Researcher: The target is a DUF982 domain-containing protein from an unclassified Mesorhizobium.

Target sequence: MTKKSFGRPVPILVGLGFPRHVENIWQAYDVLNEWPSRGPAHKAAFDACRAGLADEVDAETVRAAFEAFARKAGILAHDVAAEIPGRHQSHCGSRRRLKCPAGHVTC

Starting minibinder: SSNSDGDDEEYTIRSLRKGAYKLVERARRKGLEEIARKMERLIRKAEEEGSIDSFLVAFSAILDLARAAS

Every structure and binding effect here is a prediction, and none of these binders has been made or tested.

What does Asp64→Glu do in the binder's third helix?

Modeller: It scores below the starting design. Asp64 forms a salt bridge with the target's Lys43, despite lying near the target's negative Asp47. Glutamate keeps the charge but finds no steady partner, and the binder's Ser60 loses its hydrogen bond to Lys43. The shorter acid seems to fit better.

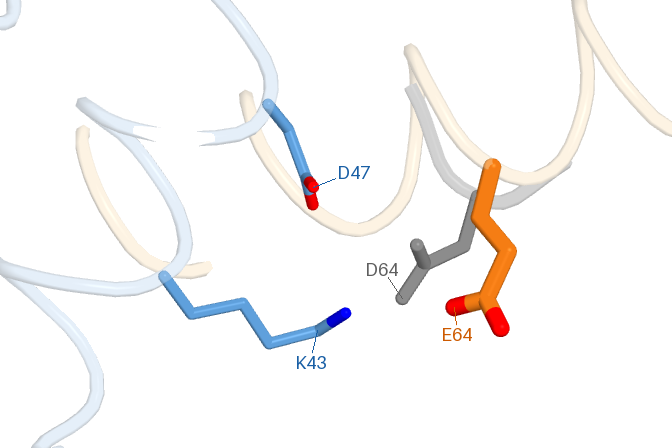
Asp64→Glu by the target's Lys43 and Asp47, with the old side chain gray, the new one orange and target residues blue. These views use one predicted model apiece and draw its polar contacts as dashes; only those that persist from model to model count as bonds in the text.

Researcher: What about Ser60→Phe/Asp64→Trp?

Modeller: The predicted effect is strongly negative. Ser60 hydrogen-bonds to the target's Lys43 and Asp47; phenylalanine lies against them and Ala44 but cannot form those bonds. Trp64 gives up the salt bridge for no lasting contact. This charged patch probably prefers polar partners, though the two changes can't be separated.

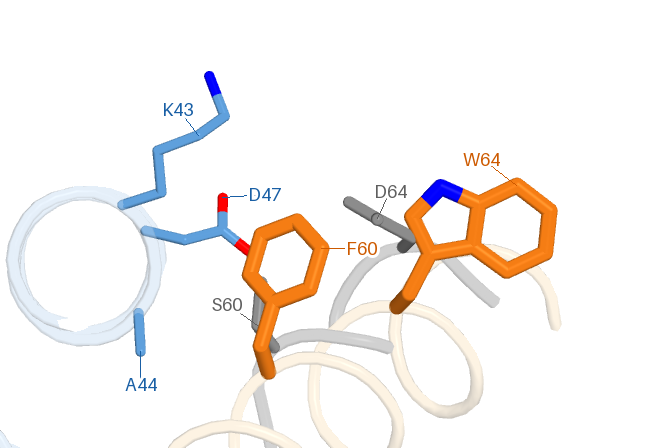
Ser60→Phe/Asp64→Trp beside the target's Lys43, Ala44 and Asp47.

Researcher: And Lys22→Gln/Asp64→Glu?

Modeller: That underperforms badly in silico. Lys22, in the first helix, pairs with Asp58 in a target loop, which neutral glutamine only grazes. Glu64 does reach the target's Lys43 this time, though Ser60 again loses its bond there. The drop is larger than with Glu64 alone, suggesting that the Lys22 salt bridge matters.

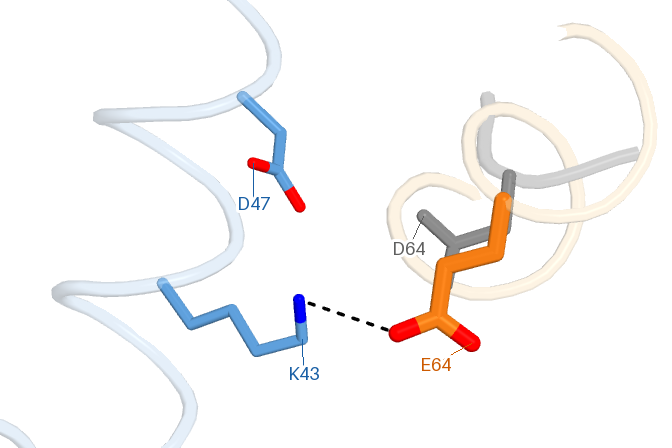
Asp64→Glu with the target's Lys43 and Asp47.

Researcher: How does Asp5→Asn/Gly19→Ser fare in the first helix?

Modeller: It scores below the starting design. Asn5 removes a negative charge near the target's Asp79 and makes no steady contact. Ser19 presses on the target's Thr61, which glycine hardly reaches. Meanwhile the binder's Thr12, Leu16 and Leu23 lose contacts with the target's Glu67, Ala65 and Val57, respectively. The added side chain may nudge the helix aside.

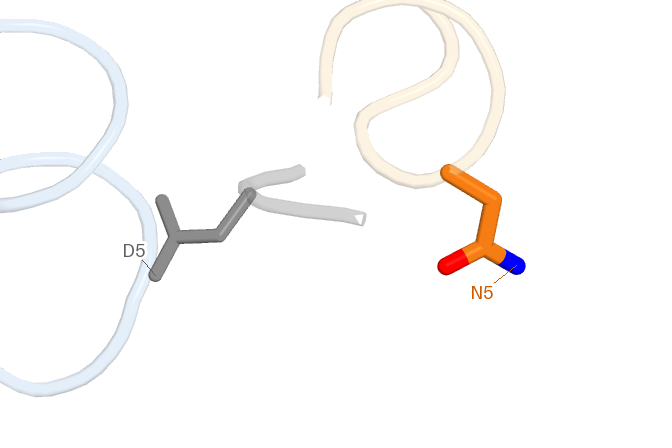
Asp5→Asn, with the old binder laid onto the new pose and no target residue near enough to draw.

Researcher: Suppose Gly19→Ser comes with a different partner, as Leu16→Phe/Gly19→Ser.

Modeller: The predicted effect is negative. Phe16 covers the same target residues as leucine, Ala64 and Ala65. Ser19 again meets the target's Thr61, and the binder's Thr12 and Leu23 lose the same contacts. Serine is the common suspect, but neither design isolates it.

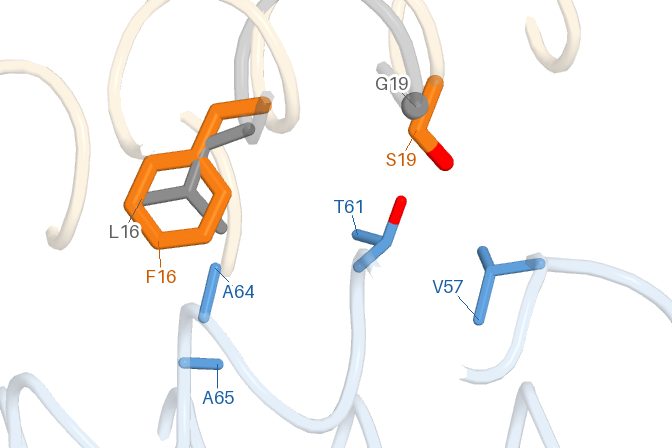
Leu16→Phe/Gly19→Ser with the target's Val57, Thr61, Ala64 and Ala65.

Researcher: What happens with Leu23→Asp?

Modeller: It scores far below the starting design. Leu23 rests against Val57 in the target's loop. Aspartate loses that hydrophobic contact and only brushes the target's Glu56. A negative charge is probably unwelcome beside such an acidic loop.

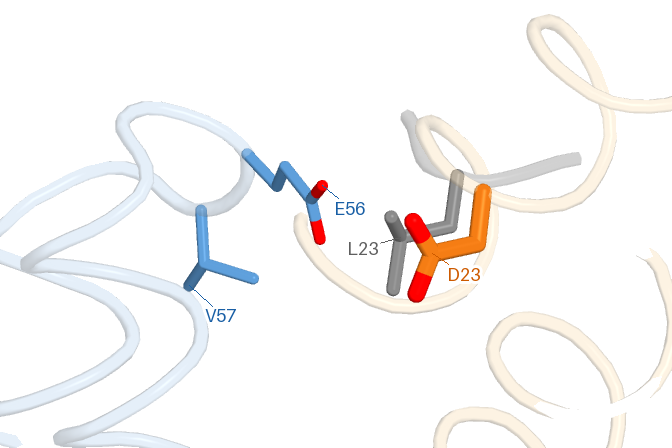
Leu23→Asp next to the target's Glu56 and Val57.

Researcher: Back in the third helix, what of Phe59→Asp/Ser60→Ala?

Modeller: In silico it underperforms by a wide margin, and no reliable bound arrangement emerges. Originally Phe59 sits against the target's Ala48 and Thr61, while Ser60 bonds to its Lys43 and Asp47. Putting a charge in place of the ring and deleting the hydroxyl could each do harm.

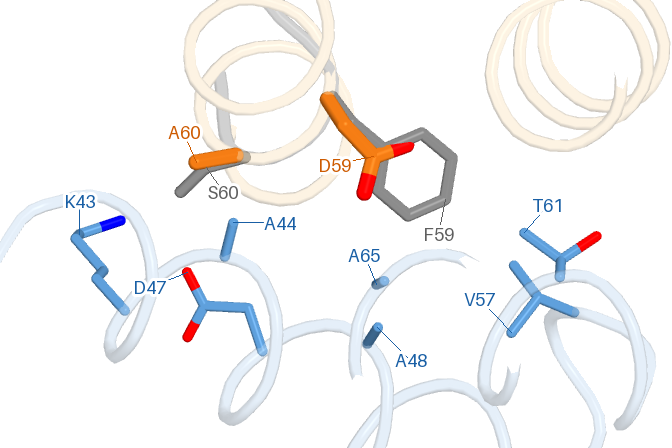
Phe59→Asp/Ser60→Ala laid onto the earlier pose, with the target's Lys43, Ala44, Asp47, Ala48, Val57, Thr61 and Ala65.

Researcher: And Asp5→Leu alone?

Modeller: It scores about level with the starting design, which remains the working design. The like-charge pairing with the target's Asp79 disappears, but leucine finds nothing to hold. That repulsion apparently costs little.

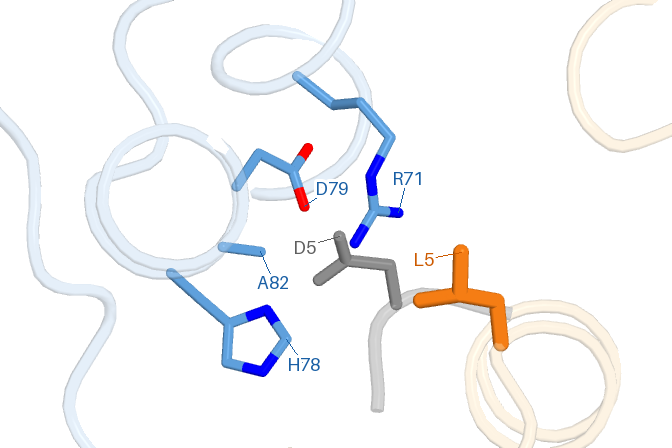
Asp5→Leu with the target's Arg71, His78, Asp79 and Ala82.

Researcher: What does Phe59→Thr/Asp64→Asn give?

Modeller: A negative predicted effect. The smaller Thr59 loses the ring's contacts with the target's Ala48 and Thr61. Uncharged Asn64 cannot form the salt bridge and scarcely meets the target's Lys43 and Asp47. The binder's Arg26 gains a hydrogen bond to the backbone of the target's Asp55, apparently too little to compensate.

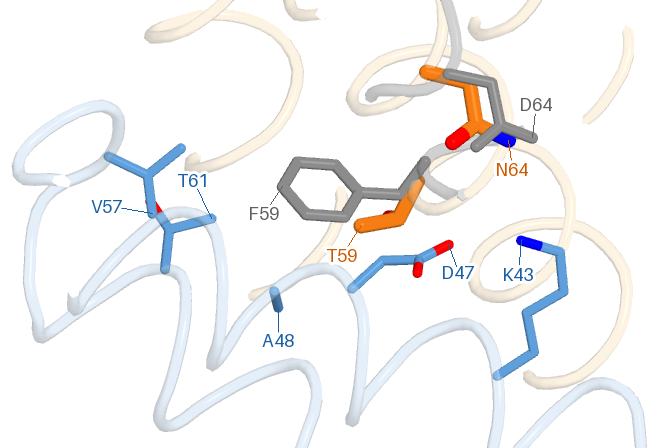
Phe59→Thr/Asp64→Asn with the target's Lys43, Asp47, Ala48, Val57 and Thr61.

Researcher: How about Ser15→Val, in the first helix?

Modeller: It scores above the starting design and becomes the working design. Serine only skims the target's Thr61 and Ala64, whereas valine nestles against both and against Glu60. Its branched, nonpolar side chain probably fills spare room along that target helix. The gain comes even though the binder's Thr12 loses its hydrogen bond to the target's Glu67.

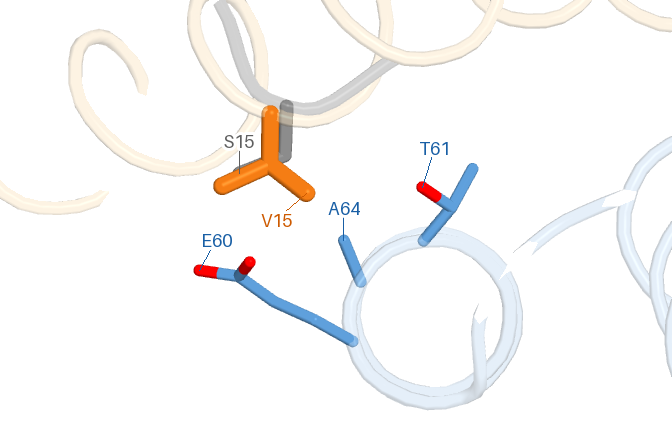
Ser15→Val with the target's Glu60, Thr61 and Ala64.

Researcher: With Val15 in place, what does Ile52→Phe/Ala66→Phe do?

Modeller: It outperforms the working design in silico, so both changes are carried forward. Ile52 makes only slight contact with the target's Ala68 and Lys72, and Phe52 lies against both. Ala66 has no steady partner, while Phe66 reaches the target's Glu56. Rings can cover the carbon stretches of charged side chains, which may explain the gain, but neither earns the credit alone. Contacts shift elsewhere too: the binder's Leu56 leaves the target's Ala68 and Lys72, and its Leu23 leaves Val57.

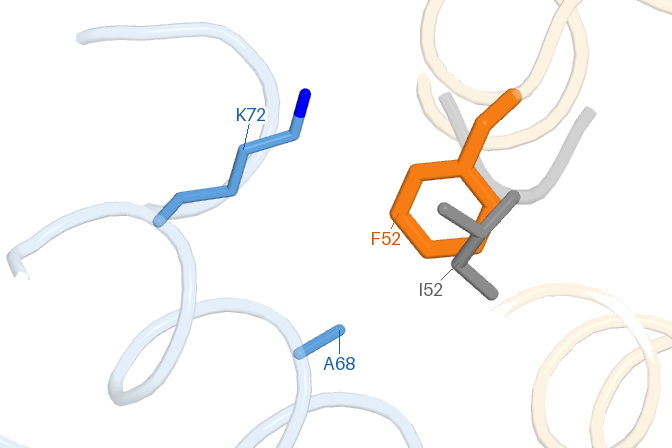
Ile52→Phe beside the target's Ala68 and Lys72.

Researcher: What about Val15→Gly/Asp53→Phe?

Modeller: That scores far below the working design. Glycine gives up valine's contact with the target's Glu60, hardly meets Ala64, and tends to destabilize helices. Phe53 trades a salt bridge with the target's Lys72 for contact with Pro40. Either loss could contribute.

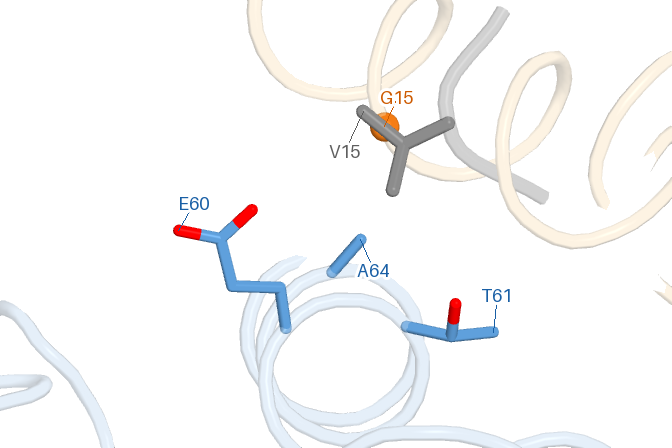
Val15→Gly with the target's Glu60, Thr61 and Ala64.

Researcher: And Arg67→Gln, near the binder's end?

Modeller: The predicted effect is about neutral, so Arg67 stays. Arginine lies near the target's Arg50, a like charge. Glutamine removes that pairing and hydrogen-bonds to the target's Glu56. It looks favorable, and the contacts don't explain the lack of gain.

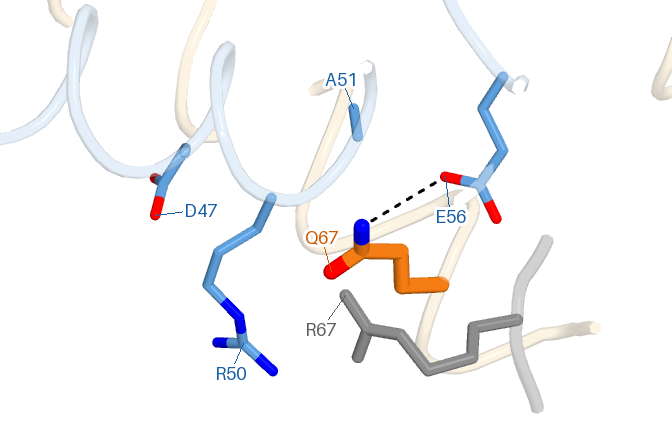
Arg67→Gln with the target's Asp47, Arg50, Ala51 and Glu56.

Researcher: What follows from Leu56→Ala?

Modeller: A strongly negative predicted effect. The binder's Leu56 covers the target's Ala41 and Ala44, while alanine touches Pro40 instead. New contacts elsewhere, including a salt bridge from the binder's Glu9 to the target's Lys72, don't make up for it. Those small target alanines probably leave a hollow that needs a larger hydrophobic side chain.

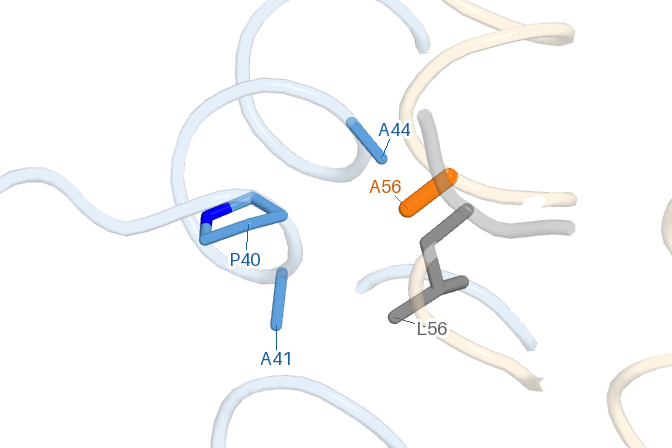
Leu56→Ala with the target's Pro40, Ala41 and Ala44.

Researcher: How does Arg26→Lys/Arg67→Tyr compare?

Modeller: It underperforms the working design in silico. Lys26 keeps arginine's hydrogen bonds to the backbone of the target's Asp55 and Glu56, and adds a salt bridge with Glu56. Tyr67 replaces the like-charge pairing with the target's Arg50 by packing and hydrogen bonding. These richer contacts don't account for the decline.

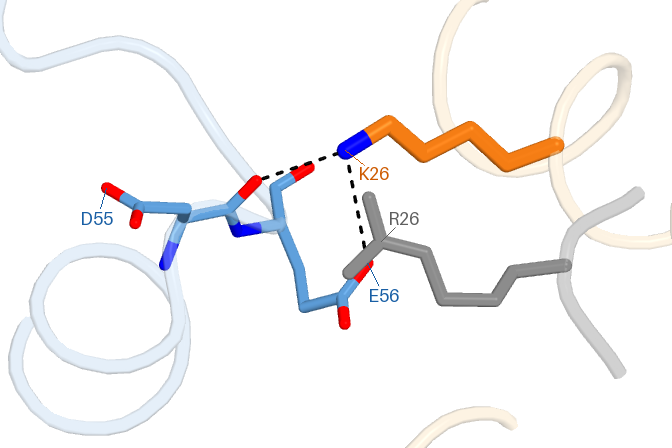
Arg26→Lys by the target's Asp55 and Glu56.

Researcher: And Glu10→Leu?

Modeller: It scores about the same as the working design and isn't kept. Neither side chain makes steady contact with the target, which probably explains the indifference.

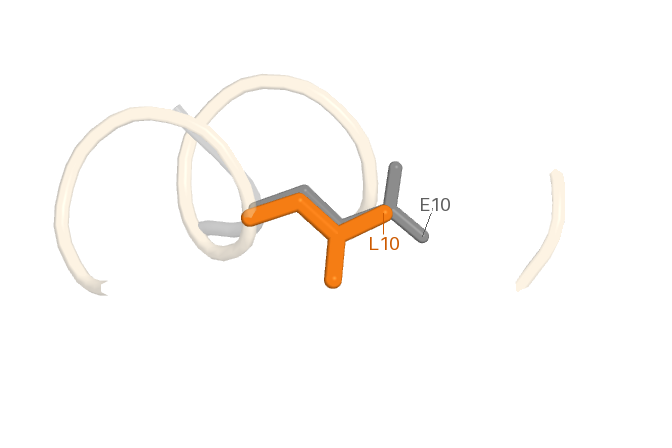
Glu10→Leu, with no target residue close enough to draw.

Researcher: Which design is best overall?

Modeller: The one carrying Ser15→Val/Ile52→Phe/Ala66→Phe. It scores far above the starting design, and its interface is predicted with confidence.

Final sequence: SSNSDGDDEEYTIRVLRKGAYKLVERARRKGLEEIARKMERLIRKAEEEGSFDSFLVAFSAILDLFRAAS

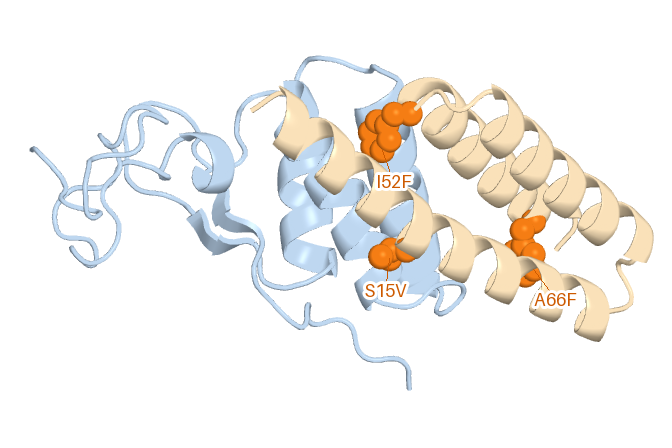
The final complex, with the target pale blue, the binder pale orange and side chains that differ from the start as orange spheres.

Researcher: So what does this target want from a binder?

Modeller: The predictions favor hydrophobic side chains on the binder's first and third helices, covering the target's alanine-rich helices. The clearest cases are Leu56 over the target's Ala41 and Ala44, and Val15 against its Glu60 and Ala64. Phe52 and Phe66 are favored as a pair, and Phe59 by the target's Thr61 looks worth keeping, though it is never changed alone. The binder's Leu16 and Leu63 add further nonpolar contact.

Around these, the predictions favor matched polar partners: Lys22 for the target's Asp58, Asp53 for its Lys72, the short Asp64 for its Lys43, Arg26 for its loop backbone, and a small, hydrogen-bonding Ser60. Apart from Asp64, that evidence comes from combined changes.

They disfavor an acid at binder position 23 and shrinking Leu56, and less certainly bulky rings at 60 and 64 or serine at 19. Removing the like charges at positions 5 and 67, or making position 10 hydrophobic, brings no predicted benefit.